# Side-chain changes in a minibinder against a bacterial helix-turn-helix regulator

The target is a bacterial helix-turn-helix transcriptional regulator.

Target sequence: MENFHHTGGCPIRDVLSKLGDKWTMLIMVTLKTNGTMRFCDIQKTIGDISQRMLTVTLRSLETDGLVIRKVYAEVPPRVEYSLTEMGHSLMPHIESLVGWALEHMADILERRGVQQEVD

Starting binder sequence: GLSEKARDAIPAAILAVIYAPFEDDEDTAEKFIRIARRANSEGNEEALRVINESERIAFDFLRRRREAR

Predicted complex (target, then binder):
């Protein structure tokens, strides 16, 4: 039996799956473009994201080391989120994949439209 | 000069094009475009051109999908 099954799968696959999650990508882009933000400011910027969804997604990003949550000892405590160095390092790779997709999108769409609509 | 914020606007806009086909509504594409426009607050012309084109492509795709129904 391989430990791989007990650790919840392939870490690379887990990171790649985030590219398909709109909330993950919206949050990462928001933090990339605005820098450090509070929870409520992220929620306002994205719009129409529930508090639960933002919480779950930020927790996932924090667990994977892409986002860092900082708590400042103030009254009341100030909590801020930002991309880690790892999170920042992922963005150029996302940009490259998006560029590839955009380059081939017309072909992909044409193939889908050329799929025989017999009738 | 091209700011880092203006540079970040381009991938945000292009992501709108990626996610338009995956959603039943156009809100996600709109969110990416809004974020991109906000990042390009200085009005960099190259970034603006990409943002405008990405918006056109994304919403053109969404319109065609609705008409196909």
């Amino acid at each position: 039996m391989e430990n791989f099954h007990h650790t919840g799968g392939c870490p690379i696959r887990d990171v790649l799956s985030k590219l398909g999650d709109k909330w993950t990508m919206l949050i990462m882009v928001t933090l990339k473009t605005n820098g450090t933000m509070r929870f409520c400011d992220i929620q306002k910027t994205i719009g129409d994201i529930s508090q639960r969804m933002l919480t779950v997604t930020l927790r996932s990003l924090e667990t994977d080391g892409l986002v860092i949550r900082k708590v400042y000892a103030e009254v009341p405590p100030r909590v801020e989120y930002s991309l880690t160095e790892m999170g920042h390092s992922l963005m150029p790779h996302i940009e490259s994949l998006v560029g590839w997709a955009l380059e081939h999108m017309a072909d992909i769409l044409e193939r889908r439209g050329v799929q025989q609509e017999v009738d | 000069g091209l700011s880092e914020k203006a540079r970040d606007a381009i991938p945000a806009a292009i992501l709108a094009v990626i996610y338009a086909p995956f959603e039943d509504d156009e809100d996600t594409a709109e969110k990416f475009i809004r974020i991109a426009r906000r990042a390009n607050s200085e009005g960099n012309e190259e970034a603006l051109r990409v943002i405008n084109e990405s918006e056109r492509i994304a919403f053109d795709f969404l319109r065609r999908r609705r008409e196909a129904r």

All structures, and all verdicts on whether a change helps, harms or maintains binding, are computed rather than measured.

## Round 1: E23H+K31M

With E23H+K31M, the modelled interface deteriorates sharply from the starting design. Binder E23, on helix 1, originally forms a salt bridge with target K22. Binder K31, on helix 2, lies against target W23, L26 and I46, hydrogen-bonds to the G47 backbone and pairs with D48. The variant cannot be placed reliably. Removing both charges is a likely cause, but their effects cannot be separated.

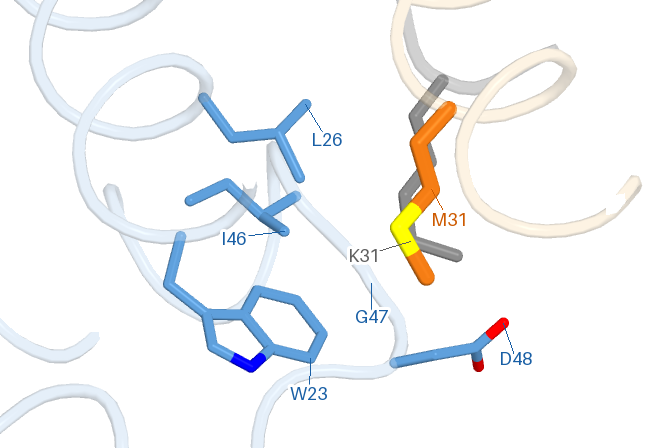
Binder K31M beside target W23, L26, I46, G47 and D48, with the old side chain gray, the new one orange and target residues blue. Here and below, any dashes link polar atoms that lie close in one sampled model; the text goes by what most predictions agree on, which may be fewer bonds.

## Round 2: V17A

V17A leaves the modelled interaction about the same and is not kept. Valine on binder helix 1 rests against target M105, whereas the shorter alanine only grazes L102 and M105. The valine's extra hydrophobic contact apparently contributes little.

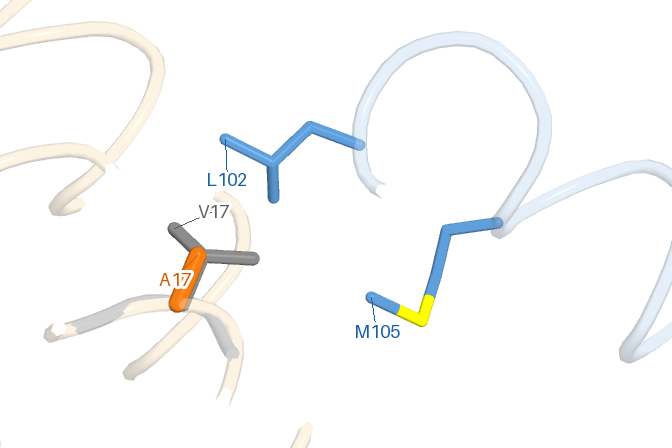
Binder V17A with target L102 and M105.

## Round 3: K31Y

K31Y makes the modelled interaction much weaker. No dependable bound arrangement emerges. Lysine offers a flexible hydrocarbon stem to target W23 and L26 and a positive tip to D48, and a rigid, neutral ring probably cannot fill both roles.

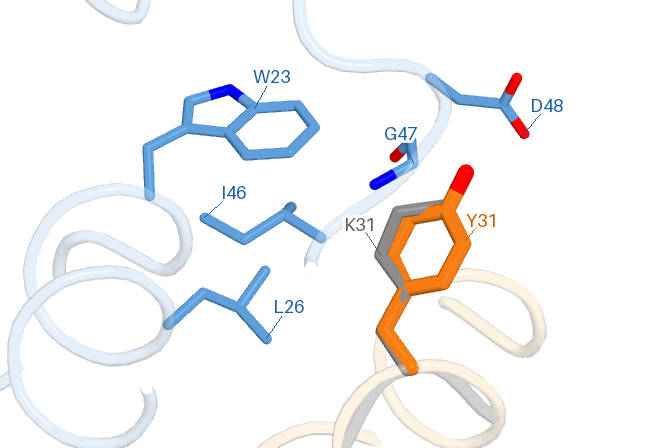
Binder K31Y, laid onto the earlier design's pose, with target W23, L26, I46, G47 and D48.

## Round 4: T28Y+K31V

Under T28Y+K31V, the modelled interface deteriorates severely. In the starting design, T28 on binder helix 2 touches and hydrogen-bonds to target K22. Tyrosine may crowd that spot, while valine lacks the reach and charge of binder K31. The variant's placement is uncertain, and either change could be responsible.

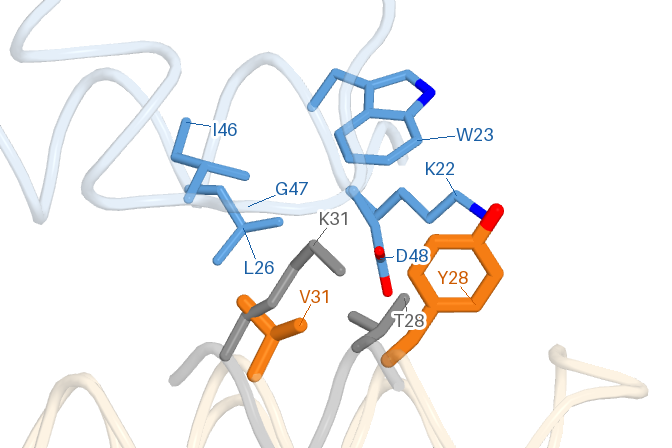
Binder T28Y+K31V with target K22, W23, L26, I46, G47 and D48.

## Round 5: A39H

The modelled interaction gets weaker with A39H. Alanine on binder helix 2 sits against target T33. The histidine variant has no trustworthy position on the target, but a plausible reading is that a ring is too large where a methyl group fits.

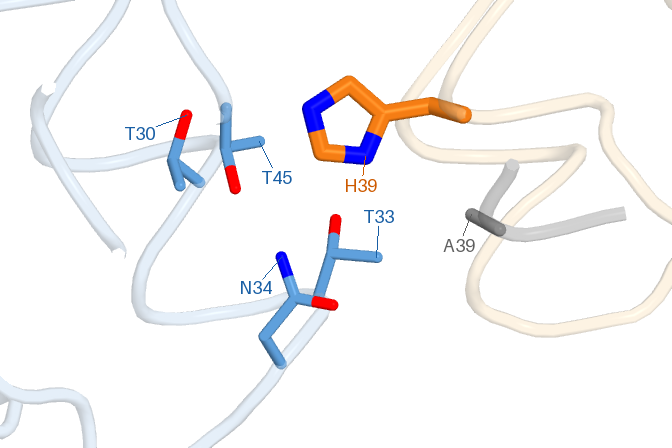
Binder A39H with target T30, T33, N34 and T45.

## Round 6: Y19R

Y19R greatly weakens the modelled interaction. The tyrosine, on binder helix 1, covers target G20, D21, K22 and M25 and hydrogen-bonds to the backbone of target L19. Arginine's contacts cannot be assigned with confidence. It gives up the aromatic surface and may bring positive charge too near target K22.

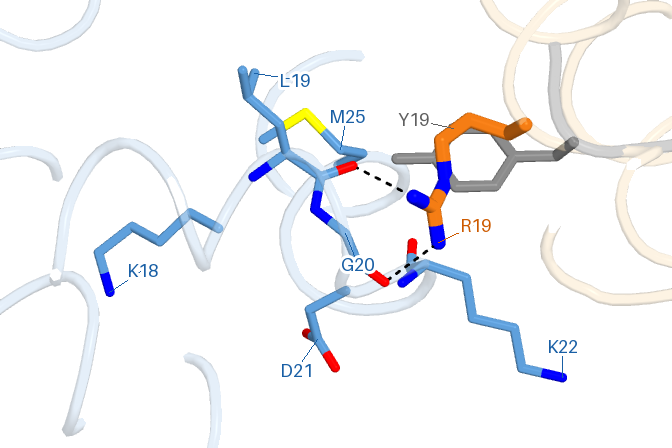
Binder Y19R with target K18, L19, G20, D21, K22 and M25.

## Round 7: I35M

After I35M, the modelled interface deteriorates greatly. Isoleucine on binder helix 2 only brushes target L26, V29, T30, T33 and T45, and the variant has no reliable docking. Such light contacts do not explain so large a loss, though the branched side chain may help seat the helix.

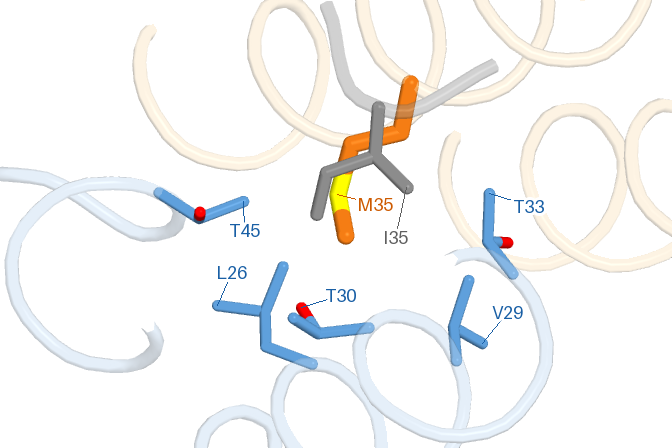
Binder I35M with target L26, V29, T30, T33 and T45.

## Round 8: P11L

P11L makes the modelled interaction much stronger, and this variant replaces the start as the best design so far. Proline on binder helix 1 touches target E95, while leucine also reaches the hydrophobic V98. Salt bridges appear between binder E4 and target K32, and between binder R7 and target E95. Leucine restores the backbone NH that proline lacks, so a more regular helix may contribute alongside the added packing.

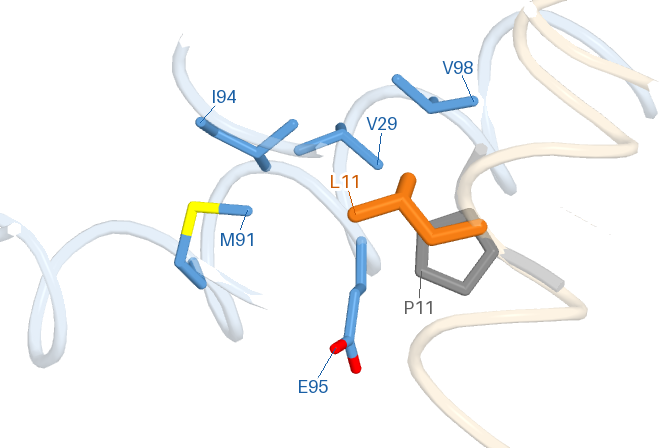
Binder P11L with target V29, M91, I94, E95 and V98.

## Round 9: K31Y

When K31Y is applied to the design carrying L11, the modelled interaction again gets much weaker. Binder K31 here still lies on target W23, L26 and I46 and engages the G47 backbone and D48, while the tyrosine variant cannot be positioned with confidence. Better packing on helix 1 apparently does not compensate.

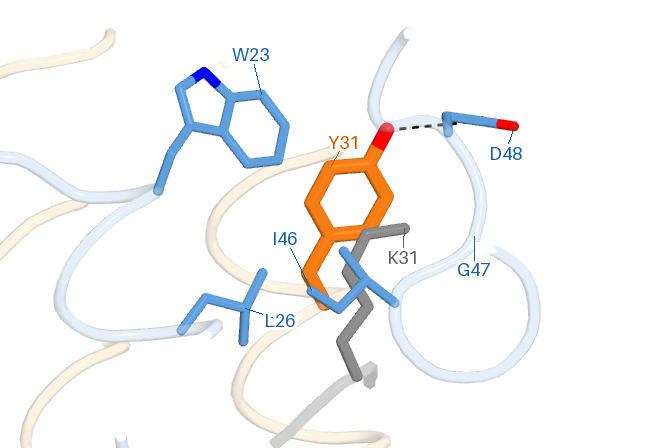
Binder K31Y with target W23, L26, I46, G47 and D48.

## Round 10: L11Y

L11Y causes a large deterioration in the modelled interface, so leucine stays. Both side chains meet target E95 and V98, so the contacts alone do not account for the difference. The longer ring and its polar hydroxyl may fit this surface less well than a compact aliphatic group.

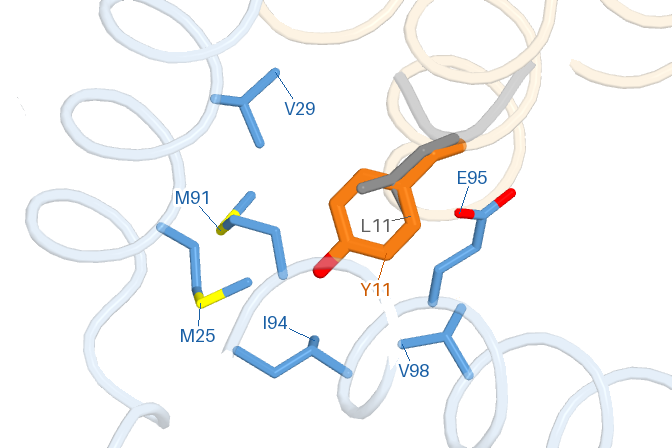
Binder L11Y with target M25, V29, M91, I94, E95 and V98.

## Round 11: I14K

The modelled interface improves with I14K, which joins P11L in the best design so far. On binder helix 1, lysine lies against target V98 and L102 as isoleucine does. Binder L11, I18 and Y19 gain contacts with target I94, L102 and G20, respectively. The lysine stem may preserve hydrophobic packing while its charge faces water, letting the helix settle a little differently.

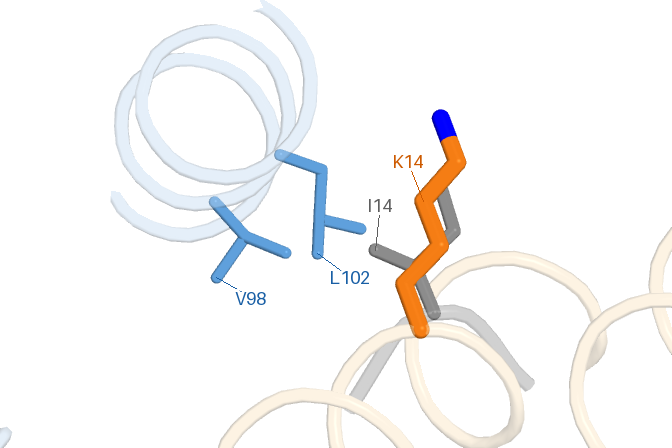
Binder I14K with target V98 and L102.

## Round 12: R38K

With R38K, the modelled interaction is essentially unchanged, and arginine is retained. This position on binder helix 2 trades a glancing contact with target T45 for one with N34, and binder Y19 loses touch with target G20. Both side chains are long and positive, which may make them interchangeable at this peripheral site.

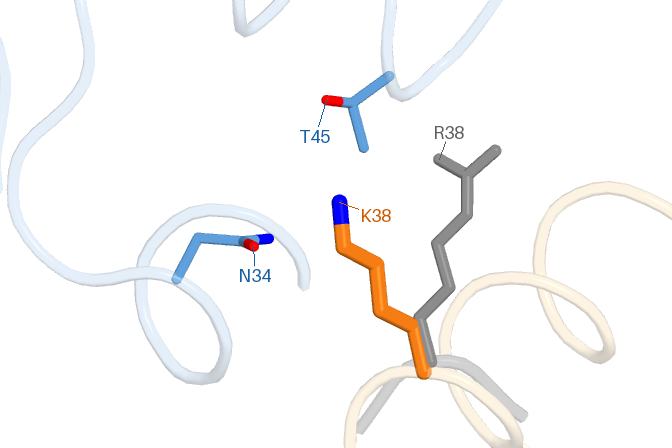
Binder R38K with target N34 and T45.

## Round 13: F32Y

F32Y holds the modelled interface about level and is not carried forward. Phenylalanine on binder helix 2 rests on target M25 and L26. Tyrosine meets L26 and V29 and hydrogen-bonds to the L26 backbone.

Elsewhere, binder L15 and P21 gain contacts with target V98 and M105, respectively, but binder Y19 loses its hydrogen bond to target L19 and its contacts with G20 and M25. The gains and losses seem to cancel.

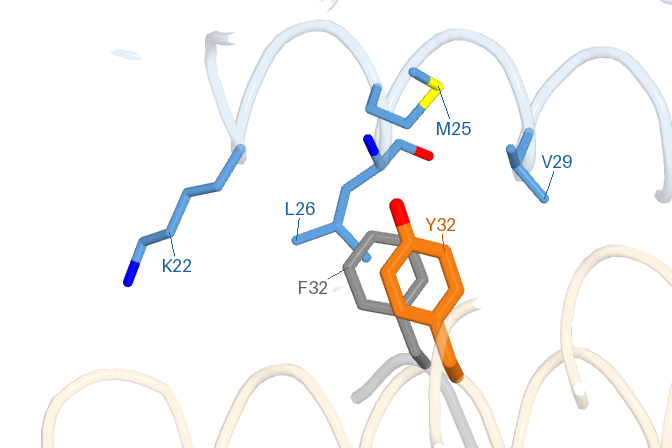
Binder F32Y with target K22, M25, L26 and V29.

## Round 14: F32M+R64M

The pair F32M+R64M weakens the modelled interaction. Binder M32 still reaches target M25 and L26, and position 64, on helix 3, has no lasting target contact with either side chain. However, binder T28 loses its hydrogen bond to target K22, and binder K31 leaves target W23. The aromatic ring may support these neighbours, although an indirect effect of R64M cannot be excluded.

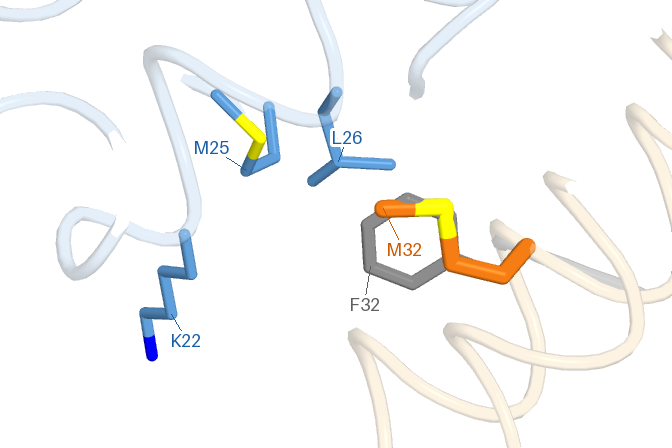
Binder F32M with target K22, M25 and L26.

## Round 15: F22V+K31R

F22V+K31R makes little difference to the modelled interface, and neither change is kept. Binder position 22, on helix 1, has no consistent target contact before or after. Binder R31 keeps the packing against target W23, L26 and I46 and hydrogen-bonds to the backbones of both I46 and G47, but lacks the D48 salt bridge. A long side chain with a positive, hydrogen-bonding tip may matter more than that particular ion pair.

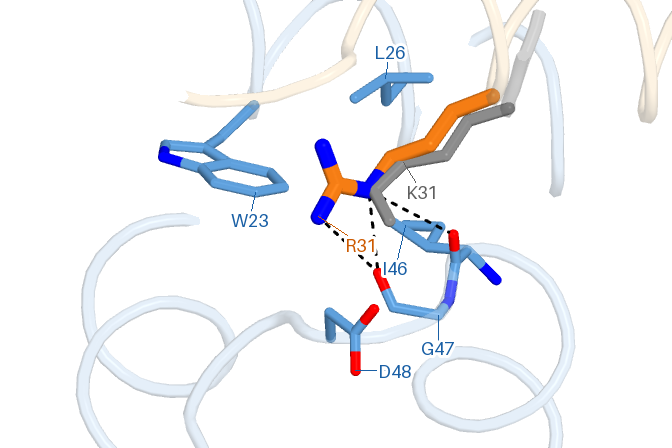
Binder K31R with target W23, L26, I46, G47 and D48.

## Round 16: P21V+F22M

With P21V+F22M, the modelled interaction gets stronger, and both changes are kept. Neither helix 1 position steadily touches the target beforehand. Now binder V21 meets target M105 and L109, and binder M22 also reaches M105. Binder L15 and F32 gain contacts with target V98 and V29, respectively, while binder Y19 gives up target L19, G20 and M25. Wider hydrophobic coverage and the removal of a helical proline are plausible reasons, but neither change is tested alone.

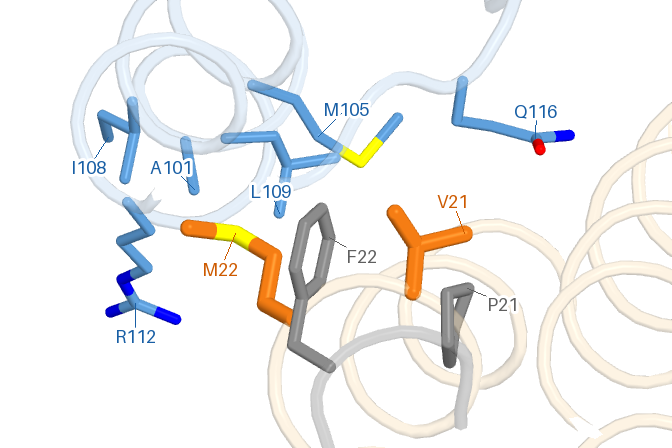
Binder P21V+F22M, with the old binder laid onto the new pose, beside target A101, M105, I108, L109, R112 and Q116.

## What the target asks of a binder

The best design overall carries P11L+I14K+P21V+F22M, and its modelled interaction is much stronger than that of the start.

Final binder sequence: GLSEKARDAILAAKLAVIYAVMEDDEDTAEKFIRIARRANSEGNEEALRVINESERIAFDFLRRRREAR

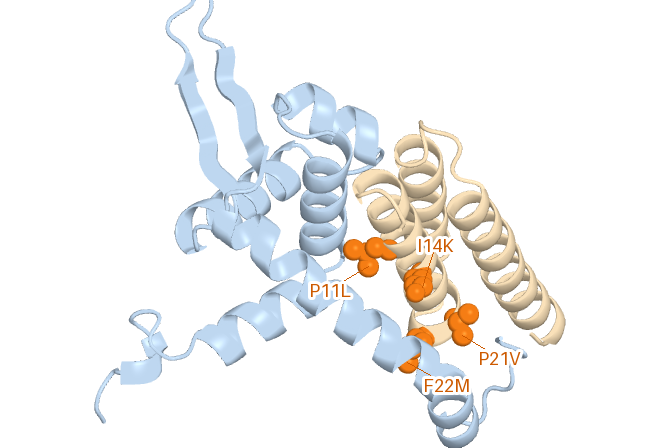
The whole final complex, with the target pale blue, the binder pale orange and side chains that differ from the start as orange spheres.

The predictions favor a binder helix 1 that lays nonpolar surface along target V98, L102, M105 and L109. Binder L11, L15, V17, I18, V21, M22 and the stem of K14 supply it, with leucine clearly preferred over proline or tyrosine at 11 and alanine tolerated at 17. Salt bridges flank this strip in the final model: binder E4 and D8 pair with target K32, binder R7 with target E95, and binder D25 with target K22.

On helix 2, they favor a long, positive side chain at 31 that crosses target W23 and L26 and hydrogen-bonds to the backbone around I46 and G47. Binder R34 adds hydrogen bonds to the backbone of target T45 and I46, and either phenylalanine or tyrosine at binder position 32 covers target L26.

The changes to avoid, by these predictions, are tyrosine at binder position 11 or 31, arginine in place of Y19, methionine in place of I35 and histidine in place of the small A39. Neutral residues at 31 and prolines within helix 1 also look unfavorable more generally, though part of that evidence comes from paired changes.